Client: My target is a nucleotidyltransferase domain-containing protein from Deinococci: MSRARAREREALIREASAYAERLRRELPGAQVFLYGSVARGDWNLHSDIDLLVVGDLPAEPLARSALLYRFVQGHEEPKGLTHDEFGKLKHQGKLWYLAGALEL

The starting binder is this nanobody: EVQLQASGGGFVQPGGSLRLSCAASGSTGSFDAAGWFRQAPGKEREFVSAISLGSDIVSYYADSVKGRFTISRDNSKNTVYLQMNSLRAEDTATYYCAPGIEDSGGNFQFYWGQGTQVTVSS

Where do they meet?

Consultant: Every structure and outcome here comes from computed predictions, not measurements. Numbering is sequential along each chain, without an antibody scheme.

The site is a helix, target Pro61 to Arg70, and a nearby strand, target Glu77 to Leu81. The binder's framework residues Phe37, Phe47 and Tyr60 lie against the helix, while its CDR3 loop reaches both helix and strand.

Client: Is the mutant with A50K, S52G, G106A and N107L predicted to strengthen or weaken binding?

Consultant: Binder Ala50 and Ser52 graze target Leu62, and Gly106 grazes target Pro61 and Arg64. Binder Asn107 rests against target Lys79 and Gly80, hydrogen bonding to the latter's backbone. The mutant is predicted to weaken binding greatly. No reliable pose emerges, so no single change can be blamed, though leucine's side chain cannot hydrogen bond.

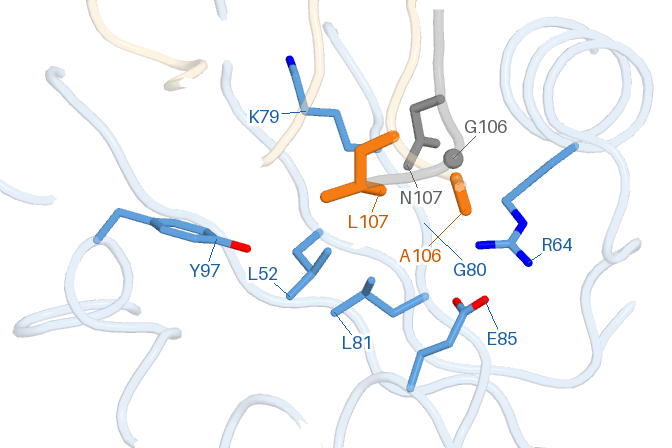
N107L and G106A near target Arg64, Lys79 and Gly80, with old side chains gray, new ones orange and target residues blue. These views use one predicted model apiece and draw its polar contacts as dashes; the discussion ignores those that don't recur across predictions.

Client: If I51M were the only difference, would binding remain the same?

Consultant: Binder Ile51, in CDR2, only brushes target Leu62. Predicted binding would decrease. Methionine makes the same faint contact, so the interface doesn't explain the loss.

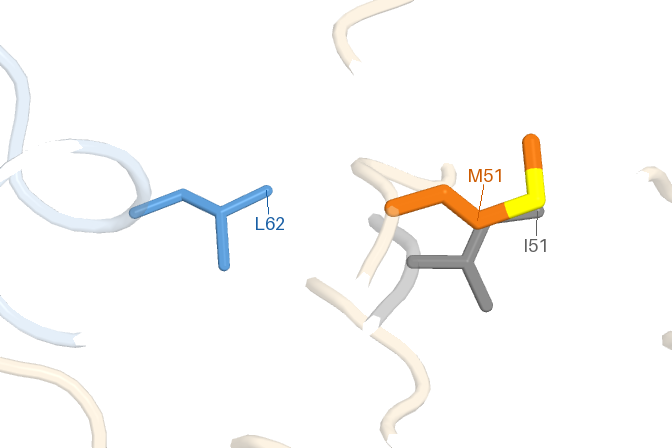
I51M beside target Leu62.

Client: Does N107E make this a better binder?

Consultant: That replaces the CDR3 amide bonded to target Gly80, and the prediction is a worse binder. It has no dependable pose. Glutamate cannot donate a hydrogen bond as asparagine can, which may matter more than any attraction to target Lys79.

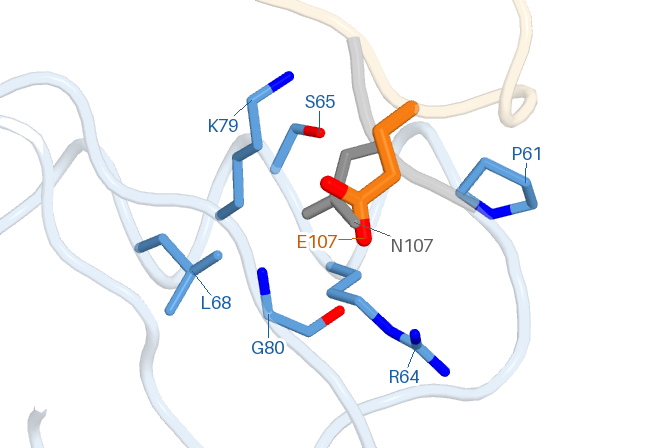
N107E with target Arg64, Lys79 and Gly80.

Client: Are E102L, G105Y, N107Q and F108N together expected to strengthen or weaken binding?

Consultant: Besides the Asn107 contacts, binder Glu102 touches target Pro61, the Gly105 backbone bonds to target Arg64, and Phe108 covers target Pro61, Leu62 and Ser65. They are expected to weaken it. Binder Leu102 and Gln107 keep their predecessors' contacts, and Tyr105 reaches target Leu89, Lys94 and Tyr97. Binder Asn108 retains only a backbone bond to target Ser65, so lost hydrophobic packing is one plausible cause.

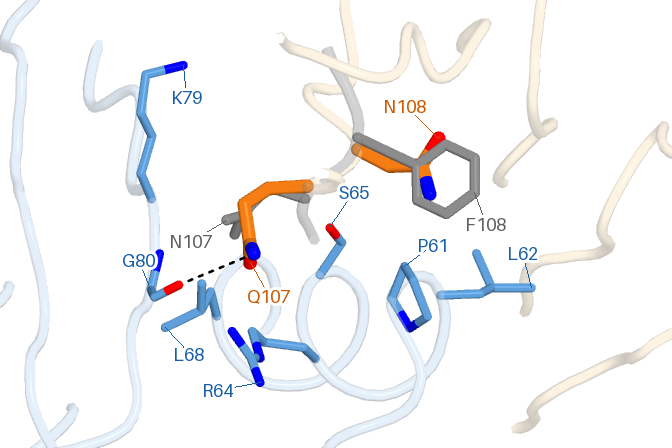
N107Q and F108N with target Pro61, Leu62, Ser65 and Gly80.

Client: With G106F alone, would binding stay the same?

Consultant: Binder Gly106 scarcely reaches target Pro61 and Arg64. Predicted binding would increase, making this mutant the incumbent, the design that further changes build on. Binder Phe106 bonds through its backbone to target Arg64 and nestles against target Leu81, Glu85 and Leu89. Covering that partly hydrophobic patch probably outweighs the packing lost by binder Glu102 on target Pro61 and binder Phe108 on target Ser65.

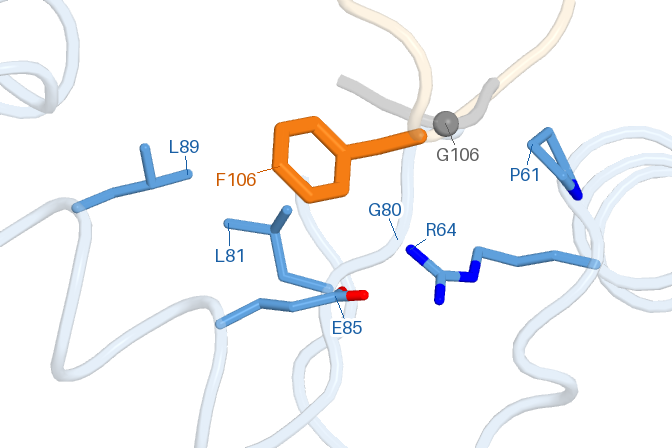
G106F with target Arg64, Leu81, Glu85 and Leu89.

Client: Do G105T, F106G, F108I and Q109R improve on the incumbent?

Consultant: This removes the new ring and the one covering target Pro61 and Leu62. Binder Gly105 now just skims target Pro61, and Gln109 skims target Tyr69, Glu77 and Lys79. Yes, predicted binding improves, and this becomes the incumbent, with glycine back at 106. Binder Arg109 forms salt bridges with target Asp48 and Glu77, Ile108 preserves the helix packing, and the Thr105 backbone bonds to target Arg64. Charge pairing looks helpful, though this mutant alone cannot assign credit.

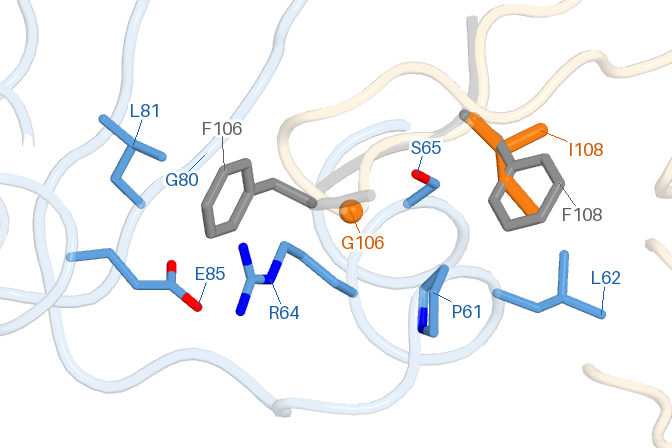
F108I and F106G with target Pro61, Leu62, Arg64 and Leu81.

Client: Would I51L, D103Q, T105G and R109G strengthen or weaken binding?

Consultant: Binder Ile51 brushes target Leu62, Asp103 pairs with target Lys79, and Thr105 and Arg109 make the bonds just described. Predicted binding is much weaker. The salt bridges and the bond to target Arg64 vanish, and all the new residues make only glancing contact. Lost charge complementarity is a likely contributor.

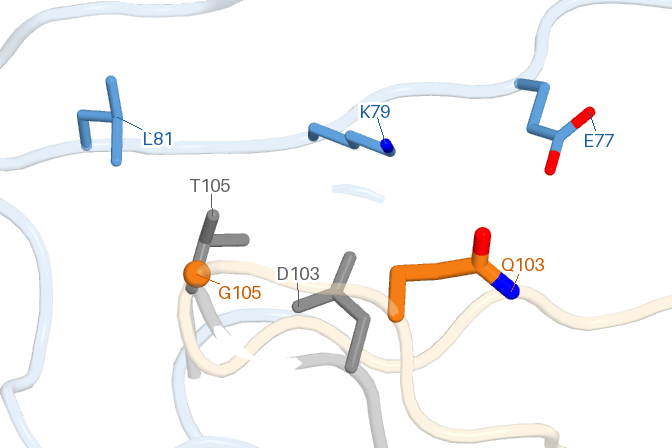
T105G and D103Q with target Glu77, Lys79 and Leu81.

Client: If R109Q were the only difference, would binding hold steady?

Consultant: This isolates the arginine bridging target Asp48 and Glu77. No, modelled binding would fall. Glutamine merely grazes target Glu77 and Lys79, and extra helix packing by binder Ala33 and Ile108 doesn't compensate. That suggests this acidic spot rewards a positive charge.

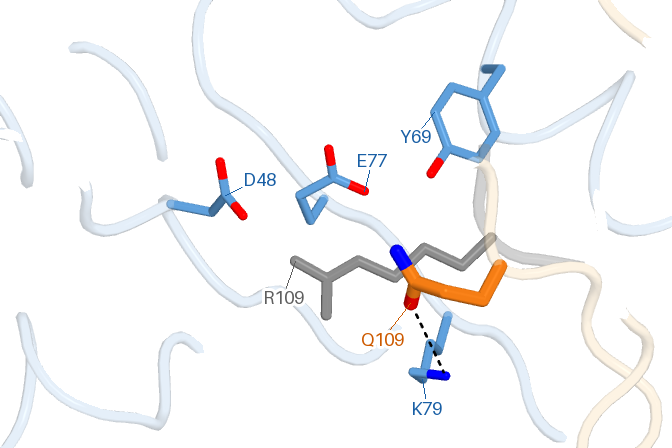
R109Q with target Asp48, Glu77 and Lys79.

Client: Do S52W, E102Y, T105Y and N107Y make a better binder?

Consultant: The old residues meet target Leu62, Pro61, Arg64 and Gly80, respectively, the serine only faintly. No, a far worse one is predicted. Binder Trp52, Tyr102 and Tyr107 lean on target Leu62, Pro61 and Lys79, but the hydrogen bonds to target Arg64 and Gly80 disappear. Aromatic bulk seems a poor substitute for them.

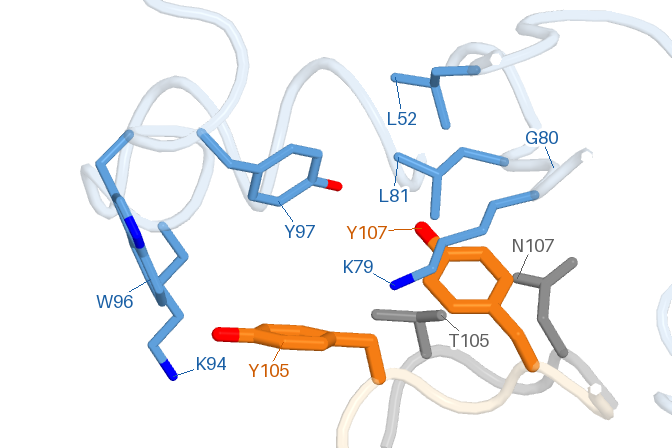
N107Y and T105Y with target Lys79, Gly80 and Lys94.

Client: Are I51P, T105H, G106S and N107D predicted to strengthen or weaken binding?

Consultant: Binder Ile51 and Gly106 have only marginal contacts, whereas Thr105 and Asn107 bond to target Arg64 and Gly80. They are predicted to weaken it sharply, leaving no trustworthy pose. Proline might distort the binder's strand, and aspartate lacks asparagine's donor group, but neither effect is isolated.

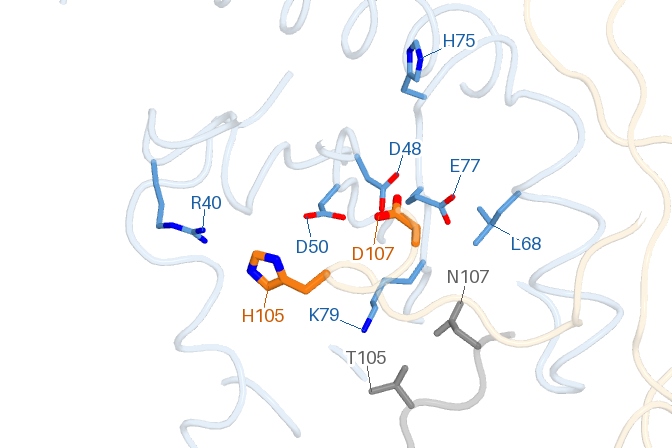
N107D and T105H overlaid on the incumbent's pose, with target Asp48, Glu77 and Lys79.

Client: With only G29F, would binding remain the same?

Consultant: Binder Gly29 sits in CDR1, with no lasting target contact. Yes, predicted binding stays about the same. Phenylalanine finds no partner either, which probably explains it, and the incumbent stands.

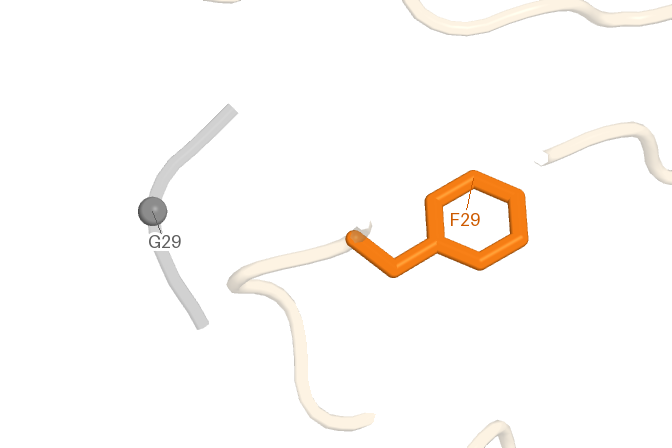
G29F, with the old binder overlaid on the new pose and no target residue close enough to draw.

Client: Do I51D, E102D, G106M and F110I make a better binder?

Consultant: Binder Ile51 and Gly106 lightly touch the helix, Glu102 meets target Pro61, and Phe110 lies against target Tyr69, also bonding to it through the backbone. No, the prediction is far worse, with no settled pose. A charge at the usually inward-facing position 51, or losing the ring at 110, could be responsible.

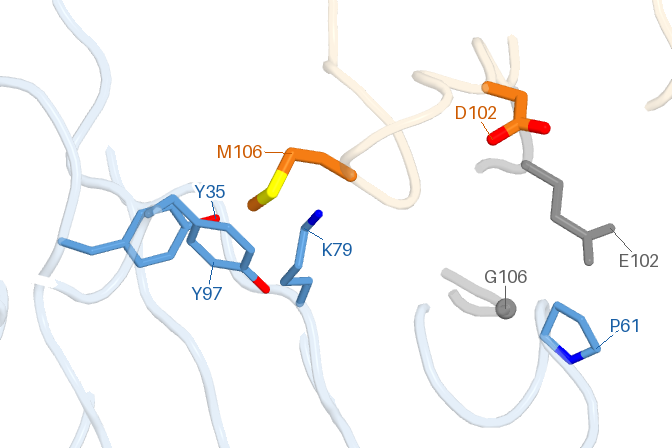
G106M and E102D overlaid on the incumbent's pose, with target Pro61 and Lys79.

Client: Should I expect A33G, S52G, N107R and F110L to strengthen or weaken binding?

Consultant: Binder Ala33 and Ser52 skim target Leu62, Asn107 holds target Gly80, and Phe110 holds target Tyr69. Expect much weaker binding. Without a reliable pose, I can only suspect that disturbing the strand and helix contacts together is costly.

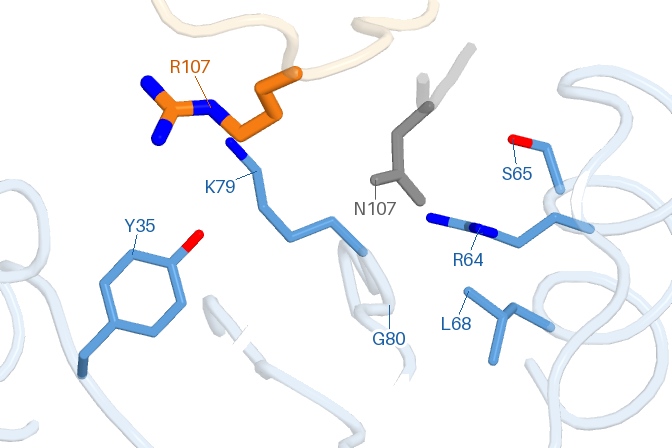
N107R overlaid on the incumbent's pose, with target Arg64, Lys79 and Gly80.

Client: Would binding stay the same with A50T, D103H, I108N and R109W?

Consultant: Binder Ala50 grazes target Leu62, Ile108 covers target Pro61 and Leu62, and Asp103 and Arg109 supply the salt bridges. No, predicted binding would drop steeply. The mutant cannot be placed with confidence, plausibly because it gives up both charge pairing and a hydrophobic contact.

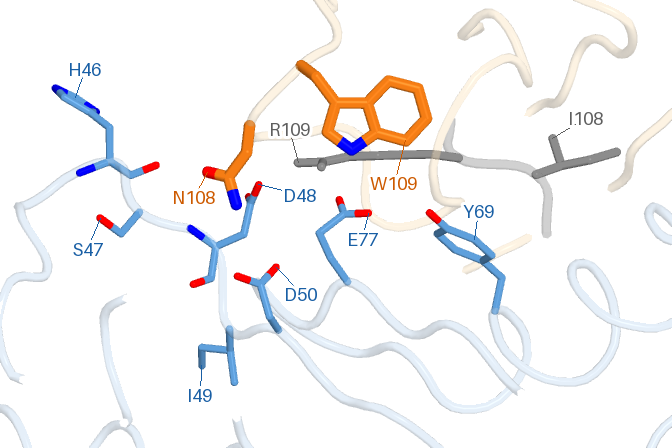
R109W and I108N overlaid on the incumbent's pose, with target Asp48, Tyr69 and Glu77.

Client: Does F31V make a better binder?

Consultant: Binder Phe31, in CDR1, has no consistent contact with the target. No, it is predicted to be about the same, so the incumbent stays. Valine doesn't engage the target either, suggesting that this position contributes little.

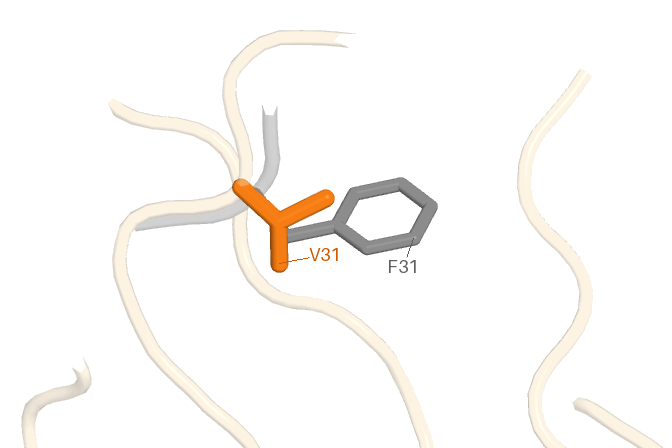
F31V, with no target residue near enough to draw.

Client: Are G29F, F31V, V58L and F110Y predicted to strengthen or weaken binding?

Consultant: The CDR1 pair lies off the interface, binder Val58 brushes target Leu62, and Phe110 rests on target Tyr69. They are predicted to strengthen it, and all four pass into the new incumbent. Binder Tyr110 keeps the packing on target Tyr69 and adds packing and a hydrogen bond with target Ser65, which loses its bond to the binder's Ile108 backbone. Binder Leu58 now meets target Glu60, and Ala50 settles against target Leu62. Since each CDR1 change is neutral alone, the gain probably comes from position 58, 110 or both.

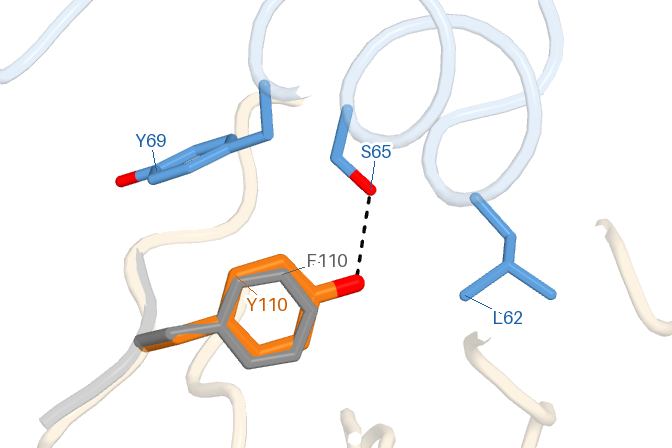
F110Y with target Leu62, Ser65 and Tyr69.

Client: With F29G, I108F, R109Y and Y110F, would binding remain the same?

Consultant: Binder Phe29 has no steady partner, Ile108 covers target Pro61 and Leu62, Arg109 bridges target Asp48 and Glu77, and Tyr110 bonds to target Ser65. No, computed binding would decrease greatly. Binder Phe108 gains contact with target Ser65 and Tyr109 bonds to target Lys79, but these apparently cannot replace the arginine's salt bridges and the hydrogen bond from 110.

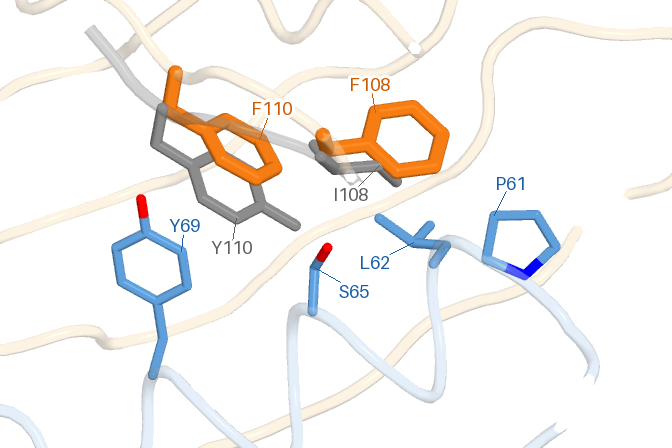
I108F and Y110F with target Pro61, Leu62, Ser65 and Tyr69.

Client: Do D103Y, G106K, N107I and Y110N improve the binder?

Consultant: Binder Gly106 has little contact, but Asp103, Asn107 and Tyr110 bond to target Lys79, Gly80 and Ser65, respectively. No, it is predicted to be far worse, with no credible pose. Losing those bonds may explain it, and the new lysine could also repel target Arg64.

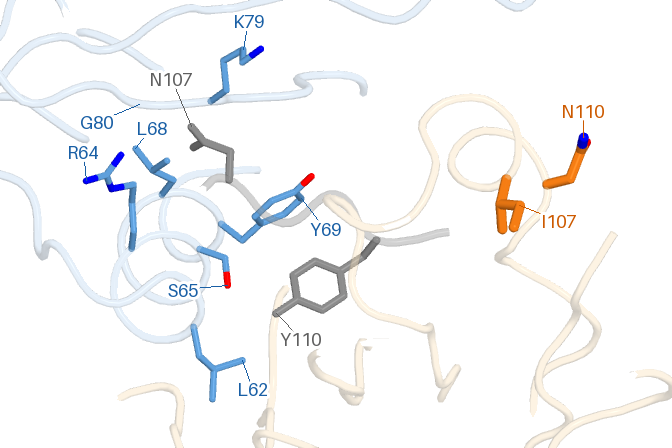
N107I and Y110N overlaid on the incumbent's pose, with target Ser65, Tyr69, Lys79 and Gly80.

Client: Would L58Y, T105G, I108Y and Y110F strengthen or weaken binding?

Consultant: Binder Leu58 touches target Glu60, Thr105 now only skims target Arg64, Leu81 and Leu89, and Ile108 and Tyr110 line the helix. Predicted binding is much weaker. Binder Tyr58 and Tyr108 retain the old packing, but Phe110 loses target Ser65 and Ala50 loses its packing on target Leu62. As binder Tyr108 picks up target Ser65, the contacts don't fully explain so large a drop.

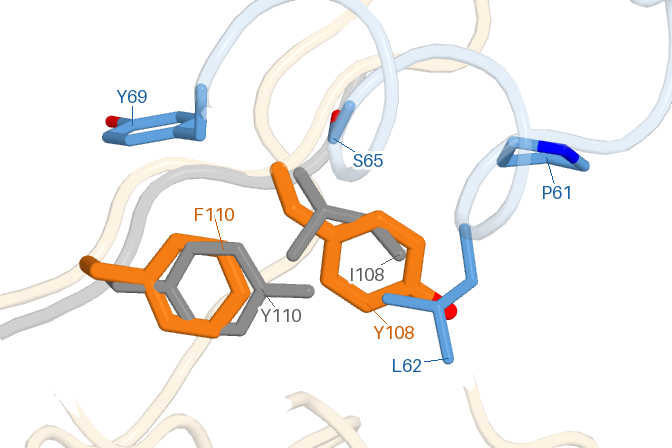
I108Y and Y110F with target Pro61, Leu62, Ser65 and Tyr69.

Client: Which design comes out best overall?

Consultant: The incumbent carrying G29F, F31V, V58L, G105T, F108I, Q109R and F110Y. It is predicted to bind far better than the start, with a confidently modelled interface. Its sequence is: EVQLQASGGGFVQPGGSLRLSCAASGSTFSVDAAGWFRQAPGKEREFVSAISLGSDILSYYADSVKGRFTISRDNSKNTVYLQMNSLRAEDTATYYCAPGIEDSTGNIRYYWGQGTQVTVSS

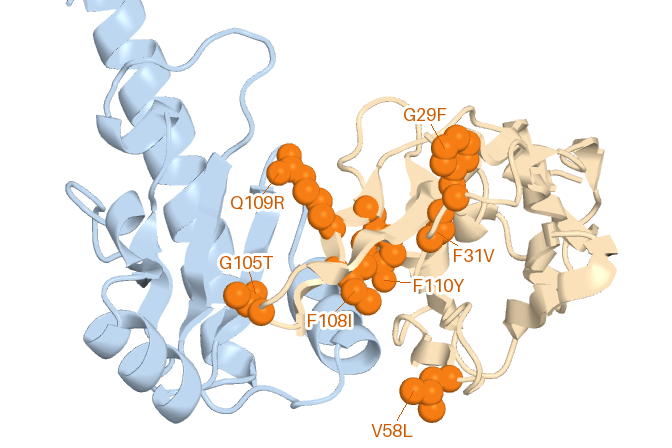
The final complex, with the target pale blue, the binder pale orange and side chains that differ from the start as orange spheres.

Client: So what does this target want from a binder?

Consultant: The predictions favor hydrophobic cover along the helix and matched polar groups beside it. Binder Phe37, Phe47 and Tyr60 provide an aromatic platform, though no mutant tests them. Binder position 108 suits a hydrophobic side chain, such as isoleucine, over target Pro61 and Leu62. Tyrosine at 110, reaching target Ser65 and Tyr69, is favored together with leucine at 58.

Along the strand, they favor binder Arg109 against target Asp48 and Glu77, binder Asn107 at the backbone of target Gly80 and, on evidence from combined changes only, binder Asp103 against target Lys79. Phenylalanine at 106 helps the starting design but is untested in the final one, and positions 29 and 31 seem to matter little.

They disfavor glutamate at 107, methionine at 51 and removing the charge at 109. Combinations that put asparagine at 108, strip the ring from 110 or crowd CDR3 with tyrosines also fare poorly in the predictions.